Mutations in an antibody Fv designed against a DUF4242 domain-containing protein

The target is a DUF4242 domain-containing protein from the Terrabacteria group, possibly a single domain of it: MARYLVIHTPIELEDTSVQVPARMAELARFAGAEDANPRWLKTWSPDLSDDRIFSLWDAERGAEIERVLLRFDFSTHMRMEALRVWEWGPEEVLASDTNVSVTSTE

The starting Fv, numbered sequentially along each chain, is: VH: QVQLVESGGGLVKPGGSLRLSCAASGFISSAGRMTWIRQAPGQGLEWVSYIWLLVGISYYADSVKGRFTISRDNAKNSLFLQMNSLRVEDTAVYYCARIKHGKGLDVWGQGTTVTVSS VL: DIQMTQSPSSLSASVGDRVTITCRASQSVDDKLNWYQQKPGKAPKLLIYAASNLESGVPSRFSGSGSGTDFTLTISSLQPEDFATYYCQQLVSPNPMTFGQGTRLEIK

The predicted pose of the binder on its target:
Amino acid sequence: MARYLVIHTPIELEDTSVQVPARMAELARFAGAEDANPRWLKTWSPDLSDDRIFSLWDAERGAEIERVLLRFDFSTHMRMEALRVWEWGPEEVLASDTNVSVTSTE
Amino acid sequence: QVQLVESGGGLVKPGGSLRLSCAASGFISSAGRMTWIRQAPGQGLEWVSYIWLLVGISYYADSVKGRFTISRDNAKNSLFLQMNSLRVEDTAVYYCARIKHGKGLDVWGQGTTVTVSS
Amino acid sequence: DIQMTQSPSSLSASVGDRVTITCRASQSVDDKLNWYQQKPGKAPKLLIYAASNLESGVPSRFSGSGSGTDFTLTISSLQPEDFATYYCQQLVSPNPMTFGQGTRLEIK
Repeated sequence: MARYLVIHTPIELEDTSVQVPARMAELARFAGAEDANPRWLKTWSPDLSDDRIFSLWDAERGAEIERVLLRFDFSTHMRMEALRVWEWGPEEVLASDTNVSVTSTE
Repeated sequence: QVQLVESGGGLVKPGGSLRLSCAASGFISSAGRMTWIRQAPGQGLEWVSYIWLLVGISYYADSVKGRFTISRDNAKNSLFLQMNSLRVEDTAVYYCARIKHGKGLDVWGQGTTVTVSS
Repeated sequence: DIQMTQSPSSLSASVGDRVTITCRASQSVDDKLNWYQQKPGKAPKLLIYAASNLESGVPSRFSGSGSGTDFTLTISSLQPEDFATYYCQQLVSPNPMTFGQGTRLEIK
């Protein structure tokens, strides 16, 4: 299992007829379960001026995320770029600081 | 090129219901975002409801929550606003509009008039 | 919520005048601010998007400026067809989406 940040960019089809809607509820049930593989964890949307979305996944490979998105008719609406990532933050930064003075209390 | 046409307005008594329709001609992205905006006589623009068509996420102004429902008819390329428990203060011209990436509300319909009166 | 406040609420001016309308956001919206023009009995029309970009077909006498919280719409030489109501709108939050109260521009 690896962690992926996926960038979704809308496909612009201004002259086309109505496309098949994405099966979002089915996608959420299938990929949102705690034991799903690949597993959809969260999605962020920017403000109204930006139609991209950013999703966070656990998967063995990015290609597996792509197959799930295709299965539920999402891929015809949005292009994806999957970035393998690892997370770090304040806890990891602070844990590397071995020079902290410790005042014992009784 | 892209046109939105609202319909379904009319005169209704307080407590009544109406369903507004917004029919699109030309380009409508199934990933698009749509909104209803109203304007009471002599007043400014008031946002009513929003839907993101791709995911079905919707939001409502506090003044209409629990009474109004925004929805989509996939078969007819149409957006609806179901208005229940109507009040006199819901009297307005109702516009639908699309939200275009990078621009905002670039296409508006002509509006449909709702009058709520005893 | 992001409140949008326009100033003035109404304005009388003569053809040829330079007109300035302001919009203030209660918190930063970066450059994510639009201006709309509405004539009586008509739907609003997009004039300016992303604070300063003119929509196609909008005359060059219209300009927008500002970022963050303070924005300005300017008409450099007022024409008879510019008498209308003008609205600003933020494009940061869809819940709630907010407009300014409007500025009615009338002939003097």

Nothing here has been measured: all structures and effects on binding are computational predictions.

The first trial makes light p.Pro94Asn, replacing a CDR-L3 proline that rests against target Leu48. Predicted affinity is lower, and the starting design remains the baseline. The variant cannot be placed reliably on the target, so there are no new contacts to explain the loss.

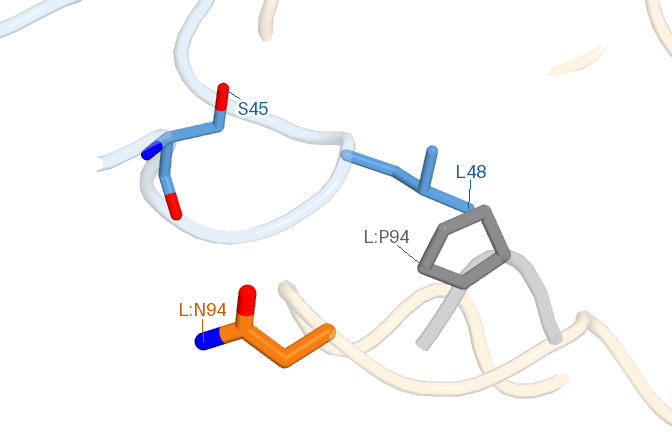
Light p.Pro94Asn, overlaid on the earlier design's pose near target Ser45 and Leu48, with the old side chain gray, the new one orange and target residues blue. The close-ups each come from a single predicted structure, whose polar contacts are dashed; the text goes by what most predictions agree on, which may be fewer bonds.

Trial 2 replaces the same proline with a large aromatic residue, light p.Pro94Trp. Predicted affinity is essentially unchanged, and the baseline stands. Tryptophan lies along target Ser45 to Leu48, but heavy Tyr50 leaves target Leu48 and heavy Lys100 loses its salt bridge to target Glu12. These losses may cancel the added packing.

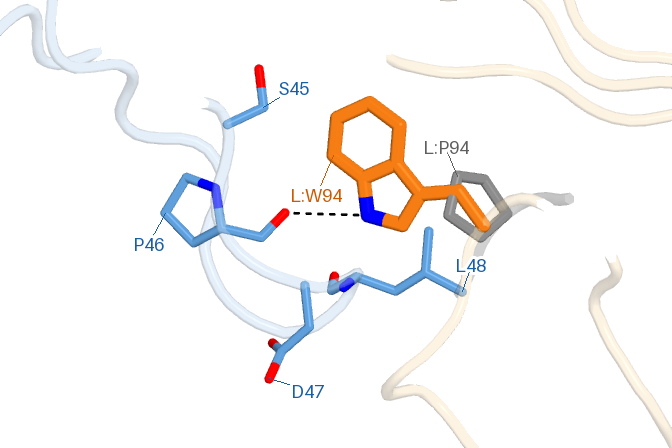
Light p.Pro94Trp beside target Ser45, Pro46, Asp47 and Leu48.

In trial 3, heavy p.Ser30Thr alters a CDR-H1 serine that hydrogen-bonds to target His77. Predicted affinity stays about level, so serine is retained. Threonine makes the same bond, and its extra methyl group appears to add little.

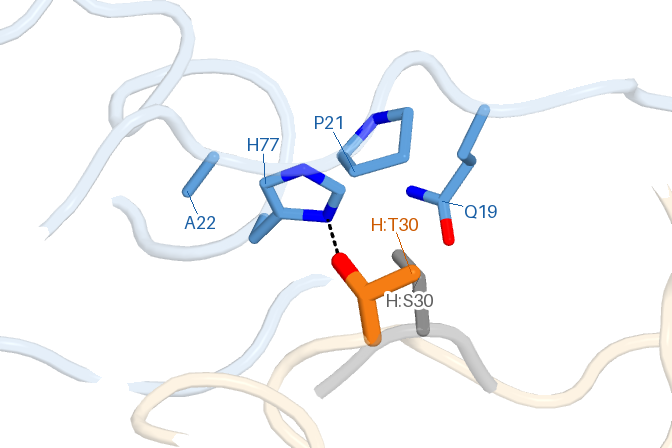
Heavy p.Ser30Thr with target Gln19, Pro21, Ala22 and His77.

Trial 4 combines heavy p.Tyr50Met + p.Val55Phe in CDR-H2, where the tyrosine contacts target Leu48 and the valine target Met24. Predicted affinity is higher, and the pair enters the baseline. Methionine keeps the Leu48 contact, while phenylalanine reaches target Ile53 and Phe74 as well as Met24. Heavy Ala31 gains a contact with target Pro10 and heavy Arg33 with target Leu48, although the heavy Lys100 salt bridge to target Glu12 is among the losses. Fuller coverage of a hydrophobic patch is a plausible cause, but neither mutation can be credited alone.

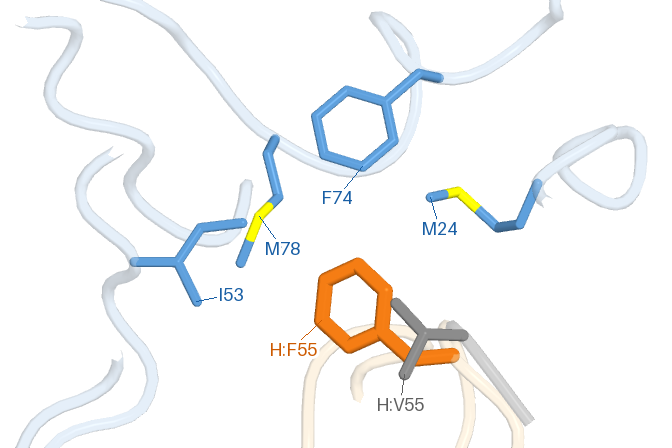
Heavy p.Val55Phe among target Met24, Ile53, Phe74 and Met78.

Light p.Pro96Tyr, in trial 5, changes a CDR-L3 proline with no consistent target contact. The variant has higher predicted affinity and becomes the baseline. Tyrosine only grazes target Leu48. Heavy Phe27 regains a contact with target Glu14, while light Lys32 loses its hydrogen bond to target Ser49 and light Pro94 loosens from target Leu48. These contacts do not explain the gain; removing proline's backbone constraint may let the loop settle differently.

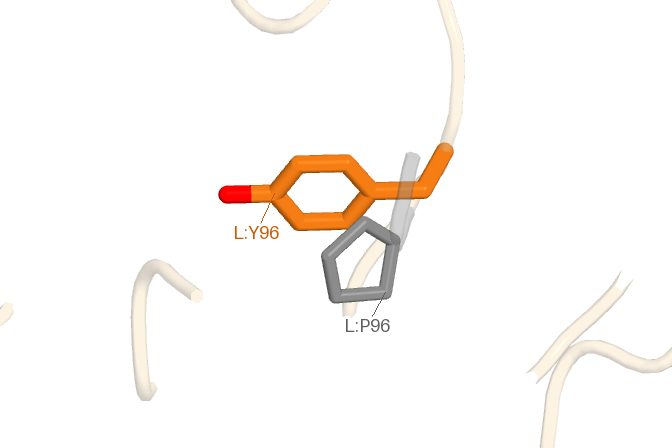
Light p.Pro96Tyr, with no target residue near enough to be drawn.

Trial 6 pairs heavy p.Arg33Ser + light p.Tyr96Asp. The CDR-H1 arginine lies against target Leu48 and forms a salt bridge with target Asp51, while the tyrosine is at the fringe of Leu48. Predicted affinity is much lower, and both mutations are discarded. Neither new residue holds a contact, the pose shifts, and heavy Met50 leaves target Leu48. Removing a positive charge and adding a negative one near an acidic loop could both contribute, but their effects cannot be separated.

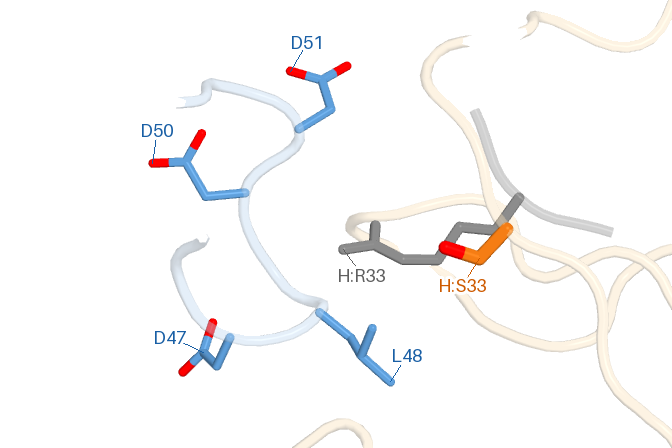
Heavy p.Arg33Ser near target Asp47, Leu48, Asp50 and Asp51.

For trial 7, light p.Leu91Asp replaces a CDR-L3 leucine that contacts target Leu48 and Ser49 and makes a backbone hydrogen bond with Leu48. The result is a far lower predicted affinity, so leucine stays. Aspartate preserves the backbone bond and still touches Leu48, but no longer Ser49. The likely cost is a carboxylate pressed against a hydrophobic side chain, in a target loop that already carries Asp47, Asp50 and Asp51.

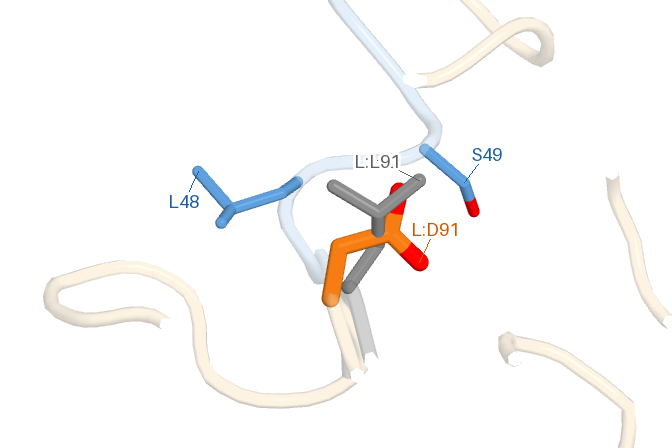
Light p.Leu91Asp beside target Leu48 and Ser49.

Trial 8 introduces heavy p.Arg33Trp + p.Phe55Ile. The arginine engages target Leu48 and Asp51, and the phenylalanine covers target Met24, Ile53 and Phe74. Predicted affinity falls much lower, and the baseline is kept. No dependable pose emerges, leaving the cause uncertain. Tryptophan cannot form the salt bridge and isoleucine has less reach than phenylalanine, so either could be responsible.

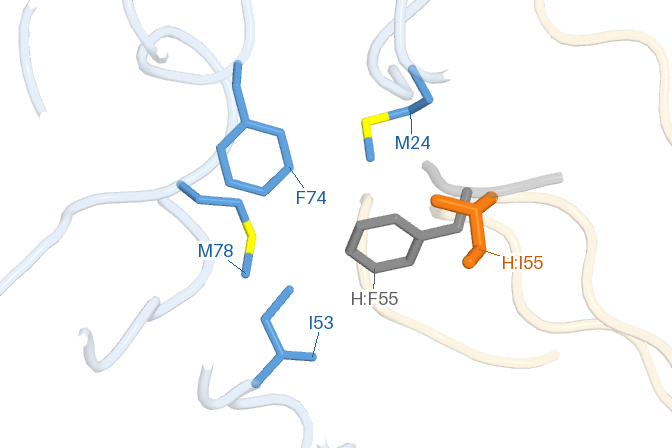
Heavy p.Phe55Ile with target Met24, Ile53, Phe74 and Met78.

In trial 9, light p.Lys32Asn removes a CDR-L1 lysine that lies against target Asp47 and forms a salt bridge with it. Predicted affinity is lower, and lysine is retained. Asparagine hydrogen-bonds to target Asp47 and Ser49, but light Asp30 now sits close to the like-charged Asp47, and light Leu91 loses its packing against target Leu48. Neutral hydrogen bonds seem a poor substitute for a positive charge here.

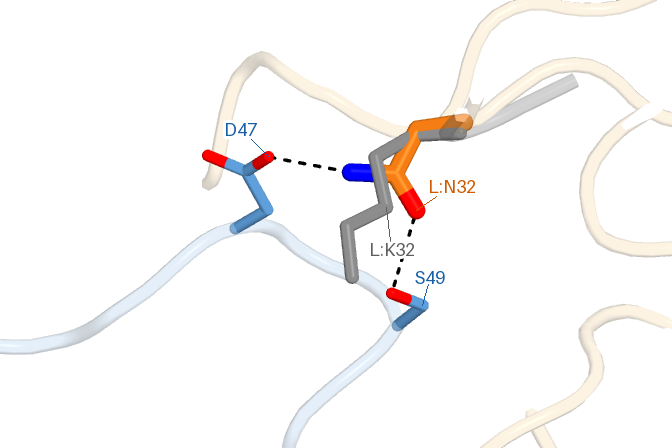
Light p.Lys32Asn near target Asp47 and Ser49.

Heavy p.Leu54Phe, in trial 10, enlarges a CDR-H2 leucine nestled against target Phe74, His77 and Met78. This variant has lower predicted affinity and is set aside. The ring keeps those partners and adds target Ala22 and Met24, but neighbouring heavy Phe55 loses target Phe74. The site may be too tight for an aromatic ring, so that the added contacts come at the expense of fit.

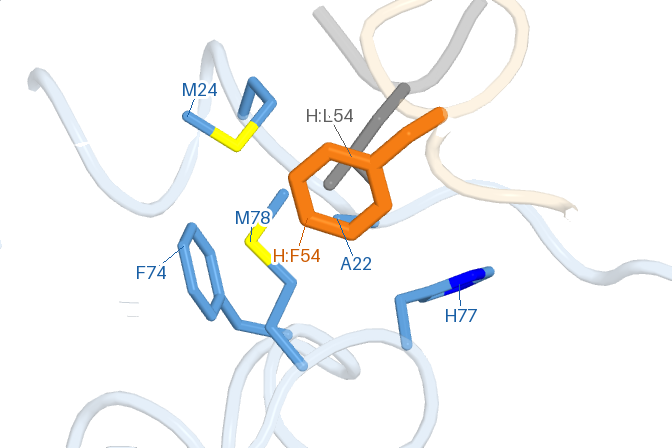
Heavy p.Leu54Phe among target Ala22, Met24, Phe74, His77 and Met78.

Trial 11 turns to CDR-H3 with heavy p.His101Ser. The histidine rests on target Asp50 and Asp51 and hydrogen-bonds to the Asp51 backbone. Predicted affinity comes out lower, and the baseline stands. Serine keeps both interactions with Asp51 but loses Asp50, probably because it is too short to span the two.

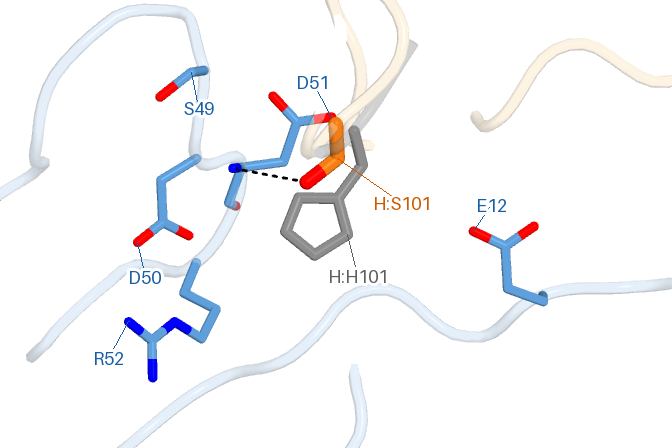
Heavy p.His101Ser with target Glu12 and Ser49 to Arg52.

In trial 12, heavy p.Trp52Arg replaces a CDR-H2 tryptophan lying against target Ser45 and Ile53. There is little change in predicted affinity, and tryptophan stays. Arginine trades that packing for a hydrogen bond to Ser45, while heavy Ile99 gains a contact with target Leu48. The position appears to accept either a polar or a packing interaction.

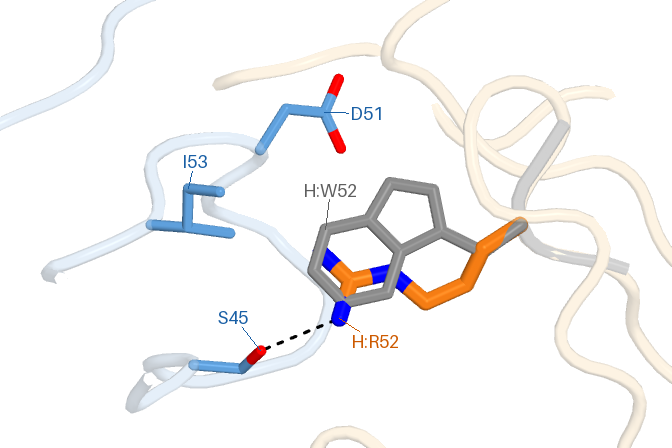
Heavy p.Trp52Arg near target Ser45, Asp51 and Ile53.

Trial 13, heavy p.His101Val, returns to the histidine that touches target Asp50 and hydrogen-bonds to the Asp51 backbone. Predicted affinity is far lower, and the mutation is dropped. Valine touches only Asp51 and loses the hydrogen bond. Since serine keeps that bond and costs less, both polarity and reach probably matter here.

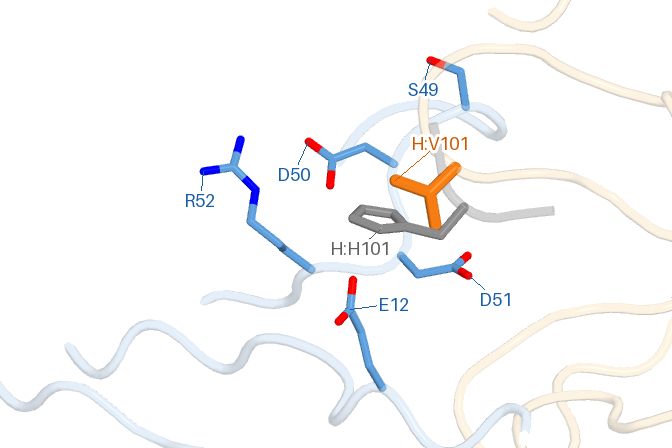
Heavy p.His101Val with target Glu12 and Ser49 to Arg52.

Trial 14 repeats light p.Pro94Asn on the present baseline, where the proline only brushes target Pro46, Asp47 and Leu48. Predicted affinity is higher, and the mutation is carried forward. Asparagine hydrogen-bonds to target Ser45 and rests against Asp47, and light Ser93 gains a backbone hydrogen bond with target Leu48. The reversal from the first trial shows a dependence on background. Nearby light Tyr96 may have reshaped the loop to suit asparagine, although the two heavy-chain mutations have also been added since.

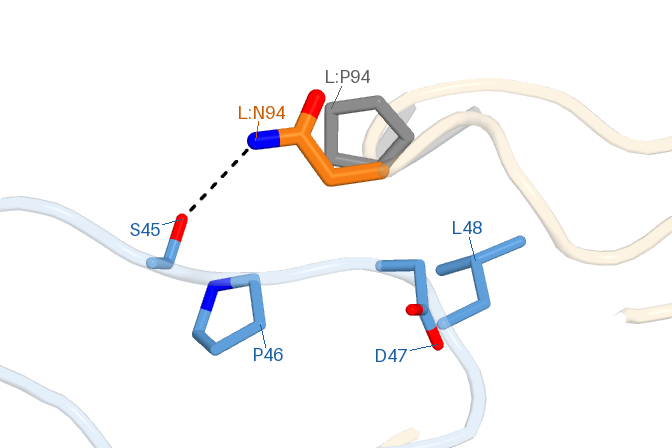
Light p.Pro94Asn beside target Ser45, Pro46, Asp47 and Leu48.

Trial 15 combines heavy p.Phe55Tyr + light p.Leu91Met. The phenylalanine contacts target Met24, Ile53 and Phe74, and the leucine packs against target Leu48 and bonds to its backbone. Predicted affinity is comparable, so neither mutation is adopted. Both new residues keep these interactions, and methionine also reaches target Ser49. Preserving aromatic and hydrophobic character seems sufficient, though opposing effects could be hidden within the pair.

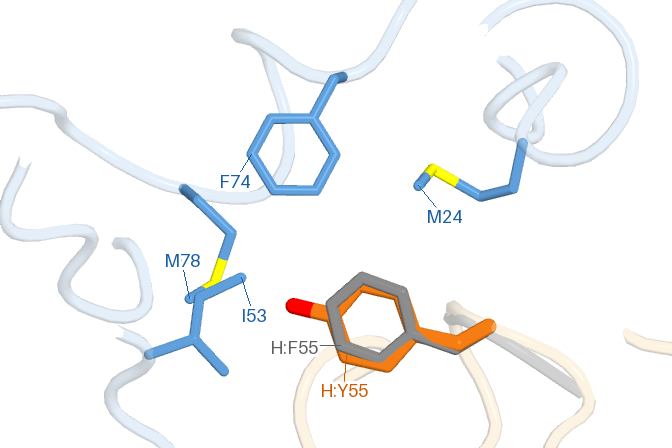
Heavy p.Phe55Tyr with target Met24, Ile53, Phe74 and Met78.

In trial 16, heavy p.Leu54Tyr again replaces the leucine that contacts target Phe74, His77 and Met78. Much lower predicted affinity follows, and leucine is kept. Tyrosine gains a backbone hydrogen bond with target Ala22 but loses Phe74. As with phenylalanine, the ring probably crowds the site, and accommodating a hydroxyl there may add to the penalty.

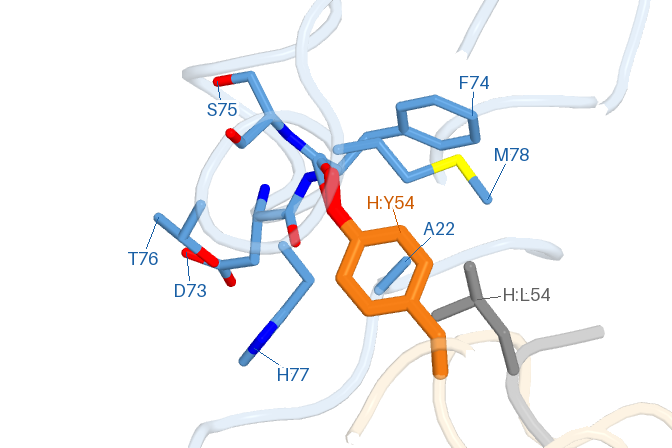
Heavy p.Leu54Tyr with target Ala22 and Asp73 to Met78.

Heavy p.Gly32Ser, in trial 17, adds a side chain to a CDR-H1 glycine that only skims target Asp51. Predicted affinity hardly moves, and the baseline is unchanged. Serine is just as marginal. Heavy Trp52 gains a contact with target Asp51, and heavy Phe55 replaces heavy Ala31 against target Met78, apparently with no net benefit.

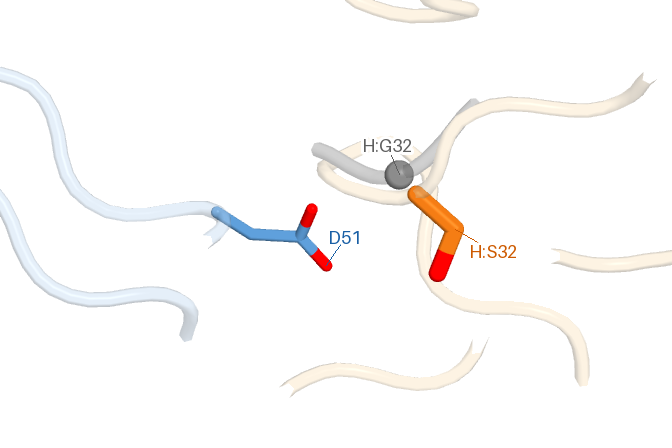
Heavy p.Gly32Ser near target Asp51.

Trial 18 makes light p.Val92Lys, at a CDR-L3 valine in faint contact with target Asp47. Predicted affinity remains about the same, and valine stays. Lysine is equally peripheral and forms no salt bridge, which suggests that a positive charge gains little from merely being near the acidic loop.

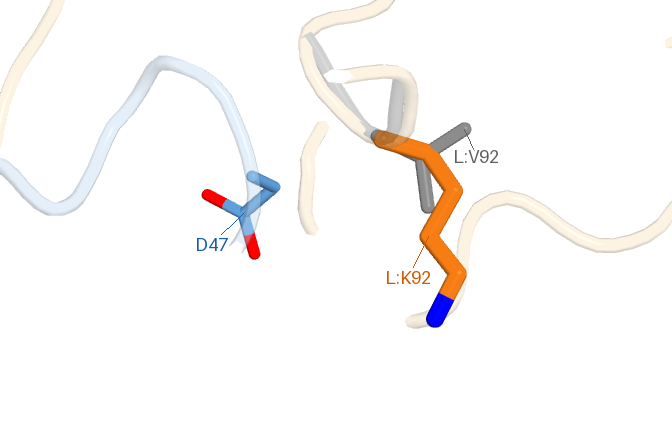
Light p.Val92Lys near target Asp47.

The best design is therefore the baseline from trial 14, carrying heavy p.Tyr50Met + p.Val55Phe and light p.Pro94Asn + p.Pro96Tyr. Its predicted affinity is much higher than that of the starting Fv, and its interface is modelled with moderate confidence.

Its sequence is: VH: QVQLVESGGGLVKPGGSLRLSCAASGFISSAGRMTWIRQAPGQGLEWVSMIWLLFGISYYADSVKGRFTISRDNAKNSLFLQMNSLRVEDTAVYYCARIKHGKGLDVWGQGTTVTVSS VL: DIQMTQSPSSLSASVGDRVTITCRASQSVDDKLNWYQQKPGKAPKLLIYAASNLESGVPSRFSGSGSGTDFTLTISSLQPEDFATYYCQQLVSNNYMTFGQGTRLEIK

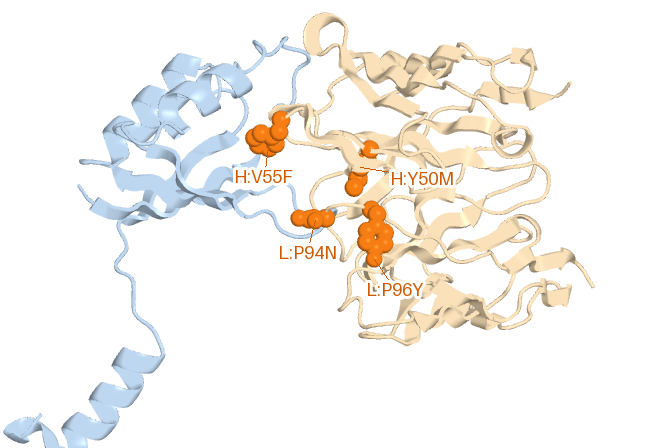
The final complex, with the target pale blue, the Fv pale orange and the side chains that differ from the start as orange spheres.

The predictions favor a binder that engages two regions of this target. The first is the acidic loop from Ser45 to Asp51. Its Leu48 is best met by hydrophobic side chains, here heavy Met50 and light Leu91 and Met97, with backbone hydrogen bonds from light Leu91 and Ser93. Its charges suit light Lys32 opposite target Asp47 and heavy Arg33 opposite target Asp51, although the arginine is never changed alone. Heavy position 101 favors histidine, which is polar and reaches both target Asp50 and Asp51. Light Asn94 adds a bond to target Ser45, but is favored only in the background that includes light Tyr96.

The second region is the largely hydrophobic patch of target Met24, Ile53, Phe74, His77 and Met78. The predictions favor leucine at heavy position 54 and, on evidence from paired mutations, an aromatic ring at heavy position 55, with a small hydroxyl residue at heavy position 30 bonding to target His77. They disfavor aromatic rings at heavy position 54, short side chains at heavy position 101, aspartate at light position 91 and loss of the positive charges facing the acidic loop. Heavy positions 32 and 52 and light position 92 tolerate the substitutions tried, without predicted gain.